Scientist: The target is bacterial small ribosomal subunit protein uS3.

Target sequence: MNIFTSKAGVVIGRQGAGVQELKAELEKIIGMPVRINIEEVKRPELAAKLVSENIARQLERRINFRRATKLAAQATMNAGAKGIRIEVAGRLNGAEMSRREKLIEGSVPLHTLRADIDYNLATAKTLAGTIGVKVWIYKGERSDR

Starting minibinder: MRVTVELLGPEGGDYNYAGALRWLDRKYDEADRAAEEGMDPSTALEIYAILDSIYAQVKRRMNQ

Modelled complex:
């Protein structure tokens, strides 16, 4: 039975029922009790550190980098960011030559002193080598008052 | 969201780690398909975070 229906996020965030199904399936297979603790982090989609680290983990899992970056950008924009820039660099999909790909949604004014831009670099260790994941999230102008 | 996974069985037990890894592969595939079919992006990322946490703990146990 597929428990990853379109309602998994609602269940995880509010009632935990989807998590309990995962827990039960894993316990049955692995043969030991499992505990899963979920701590809510306010607006994780607006934290460049968390976004970049999540993308890096997905690349280590061989998830298509275009899908991973698109999901992250959509989640960040839906959470209220004014823009997001994601750059991935390395041997993408195991390619012989390194390359750099970027995804930009909205506006990311890197040369504006008052812009509240959250930046992080995370690293994915893949079989083909290291991939760098840079994320900039524009949250708006800072108040000088 | 931050996810912590604990494997509560004693260390050194005879546990089906290989089966857990195959189960994880299937769950990642299921999540990928759900995302392609229009699952909410935040929901998809939450599912991946949970699976990643489980994978890390299974791998940690296998390396002892």

All the structures and binding outcomes here are predicted rather than measured.

What do R2E, A20K and A34I do to the starting design?

Colleague: Computed binding goes down sharply, and the binder cannot be placed reliably. Originally, binder Arg2 pairs its backbone with target Glu39, Ala20 rests against target Ile30, and Ala34 grazes target Phe4. Glu2 may repel that glutamate, and Lys20 may put charge into a hydrophobic contact. The start remains the incumbent.

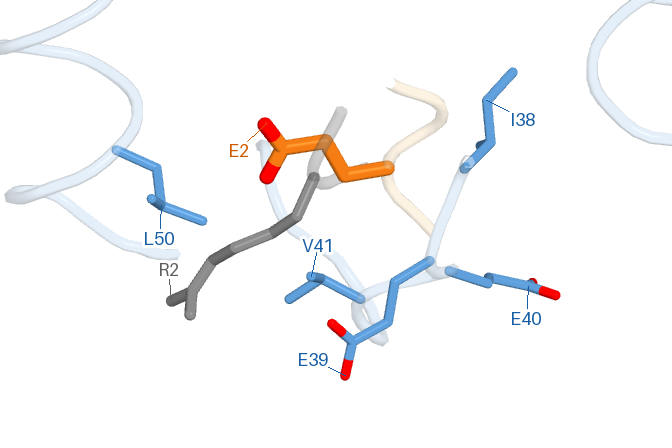
R2E is overlaid on the earlier pose near target Glu39 and Val41, with the old side chain gray, the new one orange and target residues blue. In every panel, a dashed line is a polar contact in that particular model; the discussion ignores those that don't recur across predictions.

Scientist: What about A35V with Y55R?

Colleague: The predicted effect is positive, and both mutations are kept. Binder Ala35 sat against target Leu71, whereas Val35 only brushes it and target Arg67. Binder Tyr55 leaned on target Arg61, while Arg55 has no lasting partner. These contacts don't explain the gain.

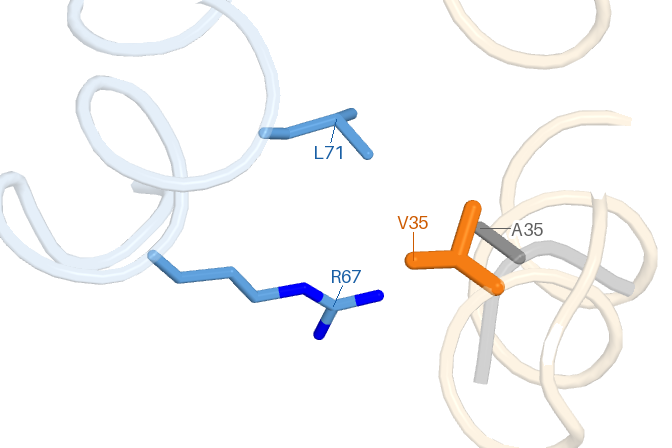
A35V is shown with target Arg67 and Leu71.

Scientist: And M1Y, L51W and D52E?

Colleague: That design is predicted to bind far more weakly, with no dependable placement. In the incumbent, Met1 touches target Ile38, Asp52 touches target Arg57, and Leu51 has no consistent partner. Every replacement is larger, so crowding is plausible.

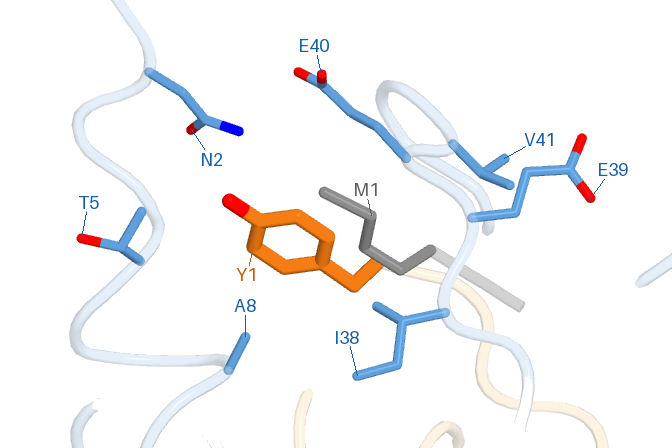
M1Y appears near target Ile38, Glu39 and Val41.

Scientist: How do D29R and A49I fare?

Colleague: Computed binding is essentially unchanged, so the incumbent stays. Binder position 29 engages the target in neither form. The longer Ile49 reaches target Pro44, but binder Asp32 loses its salt bridge to target Arg67, so gains and losses may cancel.

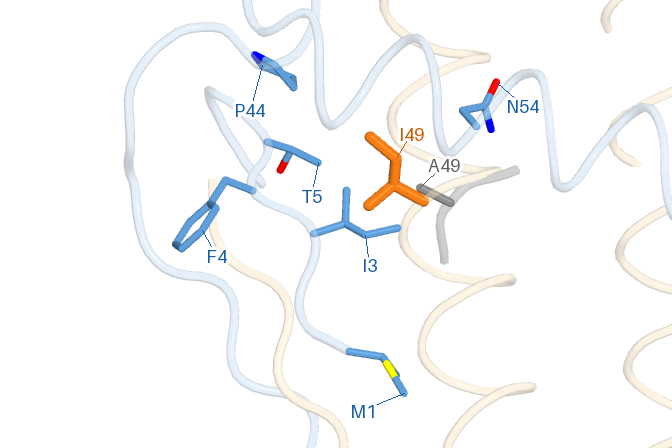
A49I is drawn with target Pro44 and Asn54.

Scientist: What happens with V35I and T43L?

Colleague: The modelled interface deteriorates. Binder Ile35 meets target Leu71 more fully than valine did, and Leu43 lies against target Gly9 and Ile12, where threonine only skimmed target Val10. Added packing usually helps, so the contacts leave this loss unexplained.

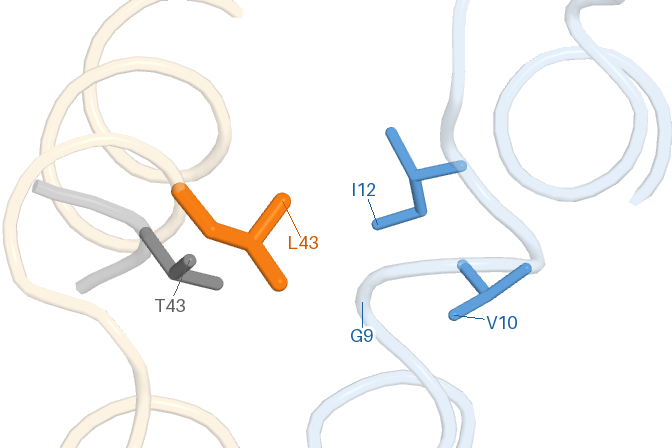
T43L is shown beside target Gly9, Val10 and Ile12.

Scientist: And Y28L, E36D and A49I together?

Colleague: The combination is computed to be favorable and becomes the incumbent. Binder Leu28 keeps tyrosine's contact with target Arg61, and the shorter Asp36 preserves the salt bridge to target Arg67. Ile49 finds target Leu50, a hydrophobic partner that alanine lacked. That may help, but A49I was also in a neutral design, so it cannot take sole credit.

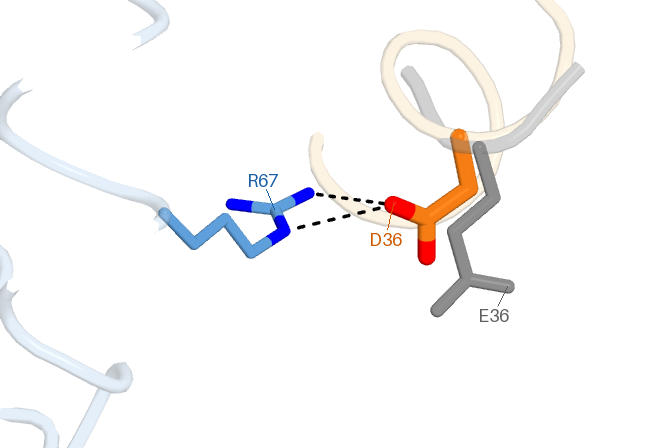
E36D is shown with target Arg67.

Scientist: What do G9S and A20F do?

Colleague: The predicted effect is strongly negative, and no trustworthy complex emerges. Binder Gly9 lightly touched target Met32 and Pro33, and Ala20 sat against target Ile30. A phenyl ring may not fit there, though losing the flexible loop glycine could also matter.

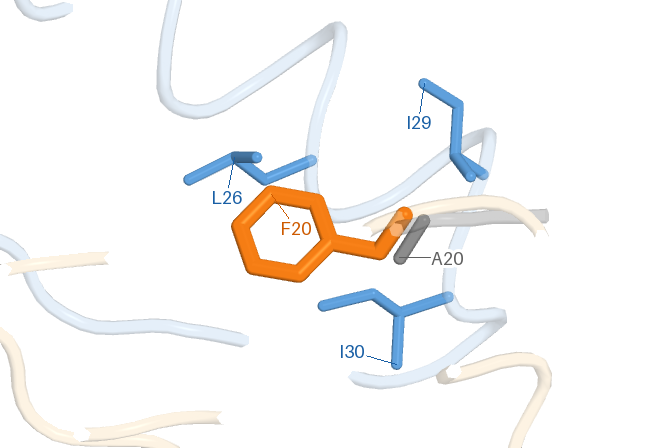
A20F appears with target Leu26, Ile29 and Ile30.

Scientist: How about E46Q with R61Y?

Colleague: Computed binding stays about level, and neither is kept. Binder Glu46 lay near the like charge of target Glu45; neutral Gln46 hydrogen-bonds to it and touches target Pro44. However, Tyr61 loses the contact that binder Arg61 made with target Met32, perhaps offsetting that relief.

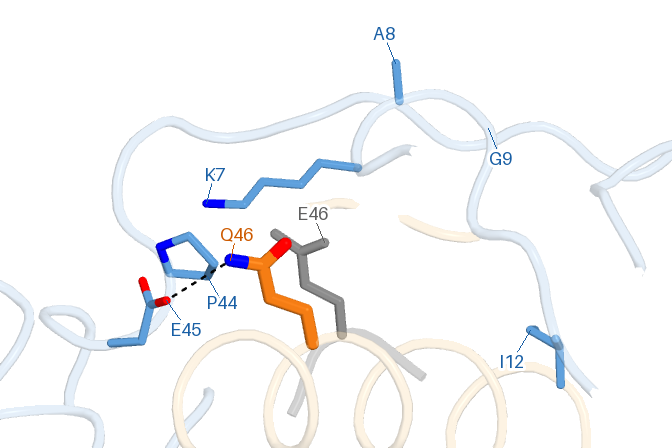
E46Q is drawn near target Pro44 and Glu45.

Scientist: What comes of E6K and L28F?

Colleague: Computed binding goes up, making this the incumbent. Binder Lys6 keeps the backbone hydrogen bond to target Arg35 but trades glutamate's salt bridge for an adjacent like charge. Phe28, like leucine, lies against target Arg61, and binder Glu30 and Ala31 gain contact with target Phe4. An aromatic face suits arginine and may outweigh the charge penalty, but neither mutation is isolated.

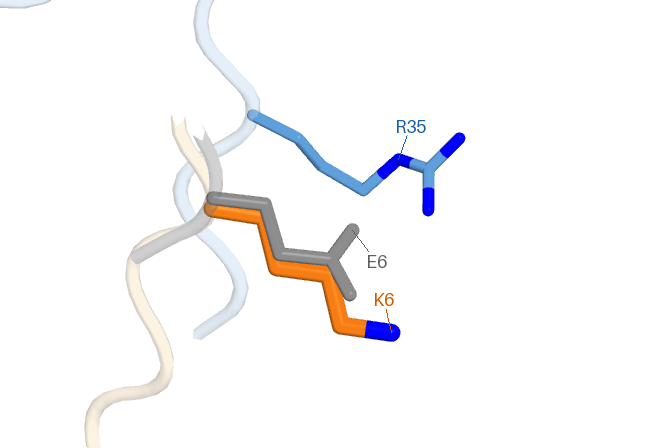
E6K is shown beside target Arg35.

Scientist: And Y15F, L45V and I47L?

Colleague: The modelled interface deteriorates badly. Binder Phe15 retains tyrosine's contact with target Met32. Leu45 nestled among target Pro44, Glu45 and Asn54, whereas Val45 only grazes target Asn54 and Ala75. Binder position 47 swaps target Phe4 and Ile12 for Val11. Looser packing along the binder's second helix is a likely cause.

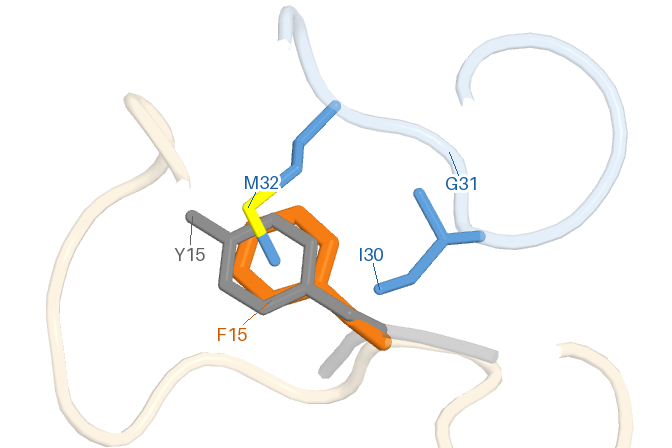
Y15F appears with target Ile30, Gly31 and Met32.

Scientist: What about A44I and R55W?

Colleague: They are computed to be highly unfavorable. Binder Ala44 skimmed target Leu71 and Arg55 sat near target Arg57; neither replacement holds a contact. Removing the like charge brings no net benefit, and binder Met1 loses its hold on target Lys42 and Pro44, suggesting a wider disturbance.

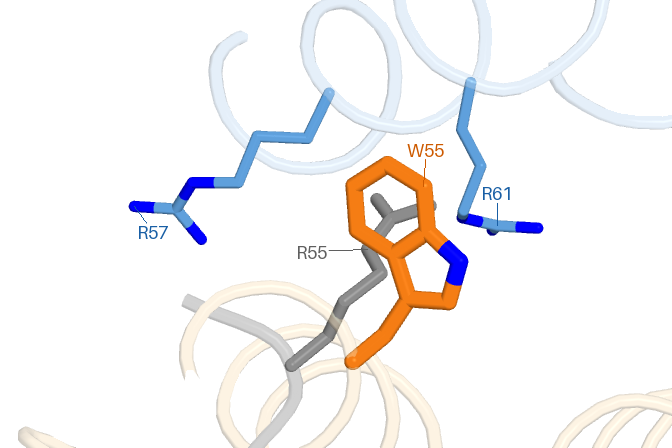
R55W is drawn with target Arg57 and Arg61.

Scientist: How does F28L with G38A compare?

Colleague: Computed binding goes down steeply. Leu28 lacks phenylalanine's contact with target Arg61, while binder loop position 38 has no regular partner either way. The binder shifts, and its Trp23 loses a hydrogen bond to target Glu25. Leucine served in an earlier incumbent, so replacing the loop glycine may contribute.

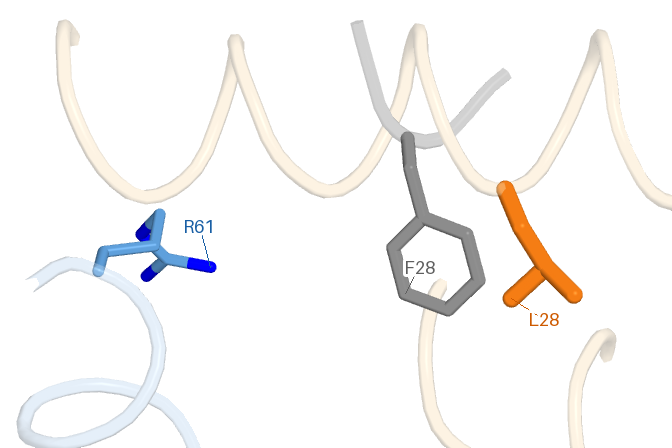
F28L is shown with target Arg61.

Scientist: And A31Y with R61M?

Colleague: This design is predicted to bind much more weakly. Binder Ala31 fitted against target Phe4, a contact that Tyr31 fails to keep and neighboring Glu30 also loses. Met61 only brushes target Met32, where arginine made fuller contact. Tyrosine may be too bulky for this spot on the first helix.

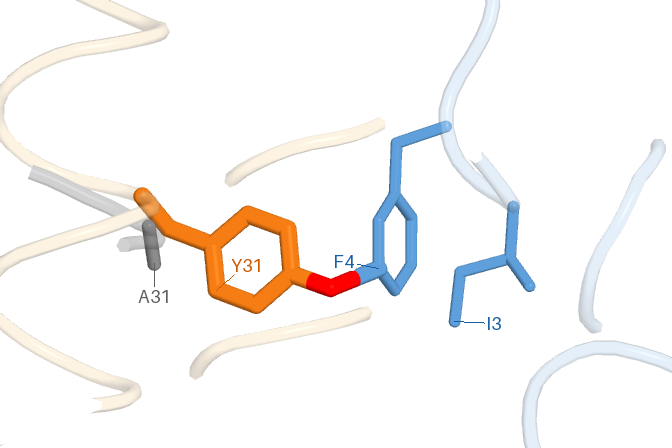
A31Y appears near target Ile3 and Phe4.

Scientist: What do D32E, A34R and V35A give?

Colleague: The predicted effect is negative, by a wide margin. Binder Asp32 formed a salt bridge with target Arg61 and a backbone hydrogen bond with target Arg67; Glu32 instead touches target Ile63. Arg34 loses alanine's contact with target Phe4, and Ala35 scarcely reaches target Leu71, which valine met. Both polar and hydrophobic anchoring seem to suffer.

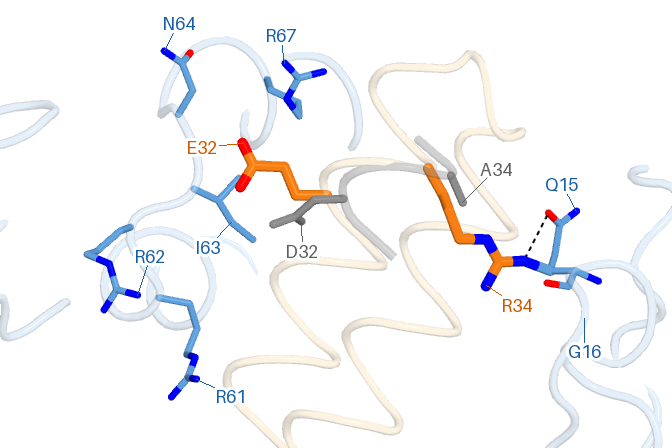
A34R and D32E are drawn with target Arg61, Ile63 and Arg67.

Scientist: How about T4S and L45R?

Colleague: The modelled interface deteriorates greatly. Binder Ser4 keeps threonine's backbone pairing with target Asn37. Arg45 makes only glancing contact with target Pro44, Glu45 and Asn54, where leucine sat snugly. Despite the nearby glutamate, that site appears to prefer hydrophobic fit to positive charge.

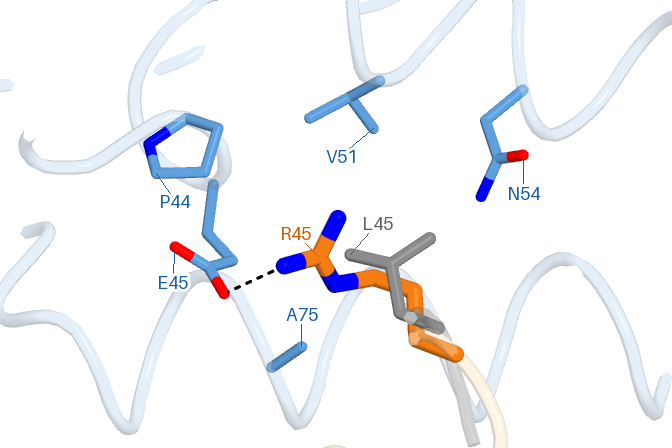
L45R is shown among target Pro44, Glu45 and Asn54.

Scientist: And R2K, A20Y and W23M?

Colleague: That set is computed to be very unfavorable. Binder Lys2 preserves the backbone bond to target Glu39. Tyr20 meets target Leu26 rather than Ile30. Met23 still touches target Leu22, Glu25 and Ile29, but lacks tryptophan's contact with target Leu26 and its hydrogen bond to Glu25. Losing the broad indole while enlarging position 20 probably spoils the fit against this target helix.

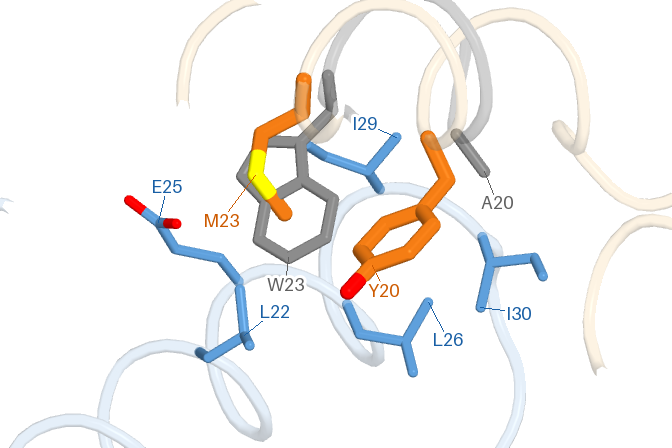
W23M and A20Y appear with target Leu22, Glu25, Leu26 and Ile30.

Scientist: What happens with F28Y, V35A and L45Q?

Colleague: Computed binding goes down a long way. Binder Tyr28 stays against target Arg61, but Ala35 loses valine's contact with target Leu71. Gln45 gives up leucine's packing and merely skims target Asn54, Gln58, Ala72 and Ala75. Reduced hydrophobic contact is a plausible reason.

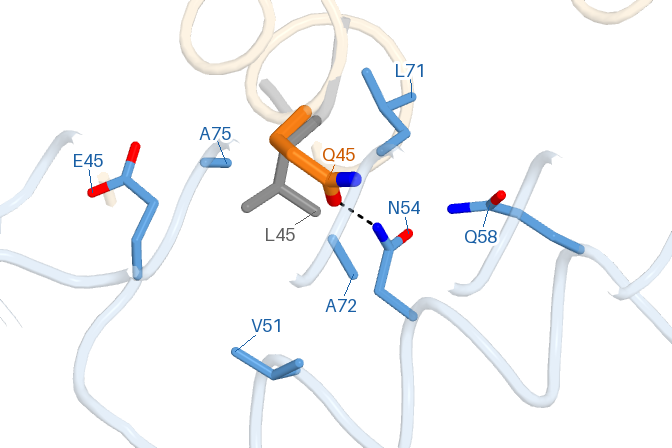
L45Q is drawn near target Asn54, Gln58 and Ala75.

Scientist: Which design is best overall?

Colleague: The incumbent carrying E6K, Y28F, A35V, E36D, A49I and Y55R. It is predicted to bind far more tightly than the start, with a confidently modelled interface.

Final sequence: MRVTVKLLGPEGGDYNYAGALRWLDRKFDEADRAVDEGMDPSTALEIYIILDSIRAQVKRRMNQ

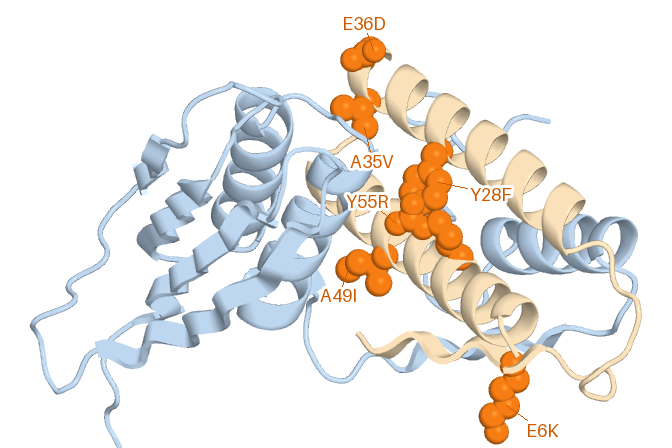
The final complex shows the target in pale blue and the binder in pale orange, with side chains that differ from the start as orange spheres.

Scientist: So what does this target want from a binder?

Colleague: The predictions favor a binder strand whose backbone pairs with target Arg35, Asn37 and Glu39, supported by hydrophobic packing from both helices. Because the mutations came in groups, individual preferences are inferences.

On the first helix, they favor small side chains at binder position 20, against target Ile30, and at 31 and 34, against target Phe4. Binder Trp23 supplies a broad ring and a hydrogen bond to target Glu25. Phenylalanine suits position 28, beside target Arg61, and valine suits 35, beside target Leu71. Binder aspartates at 32 and 36 complement target Arg61 and Arg67.

On the second helix, they favor aliphatic side chains: binder Leu45 against target Pro44 and Asn54, Ile47 against target Phe4 and Ile12, and Ile49 against target Pro44 and Leu50.

The predictions argue against bulk or charge at the closely packed alanines, and against shorter or polar replacements for binder Leu45. They also favor judging the whole fit, since a design can add contacts and fare worse, or give up a salt bridge and fare better.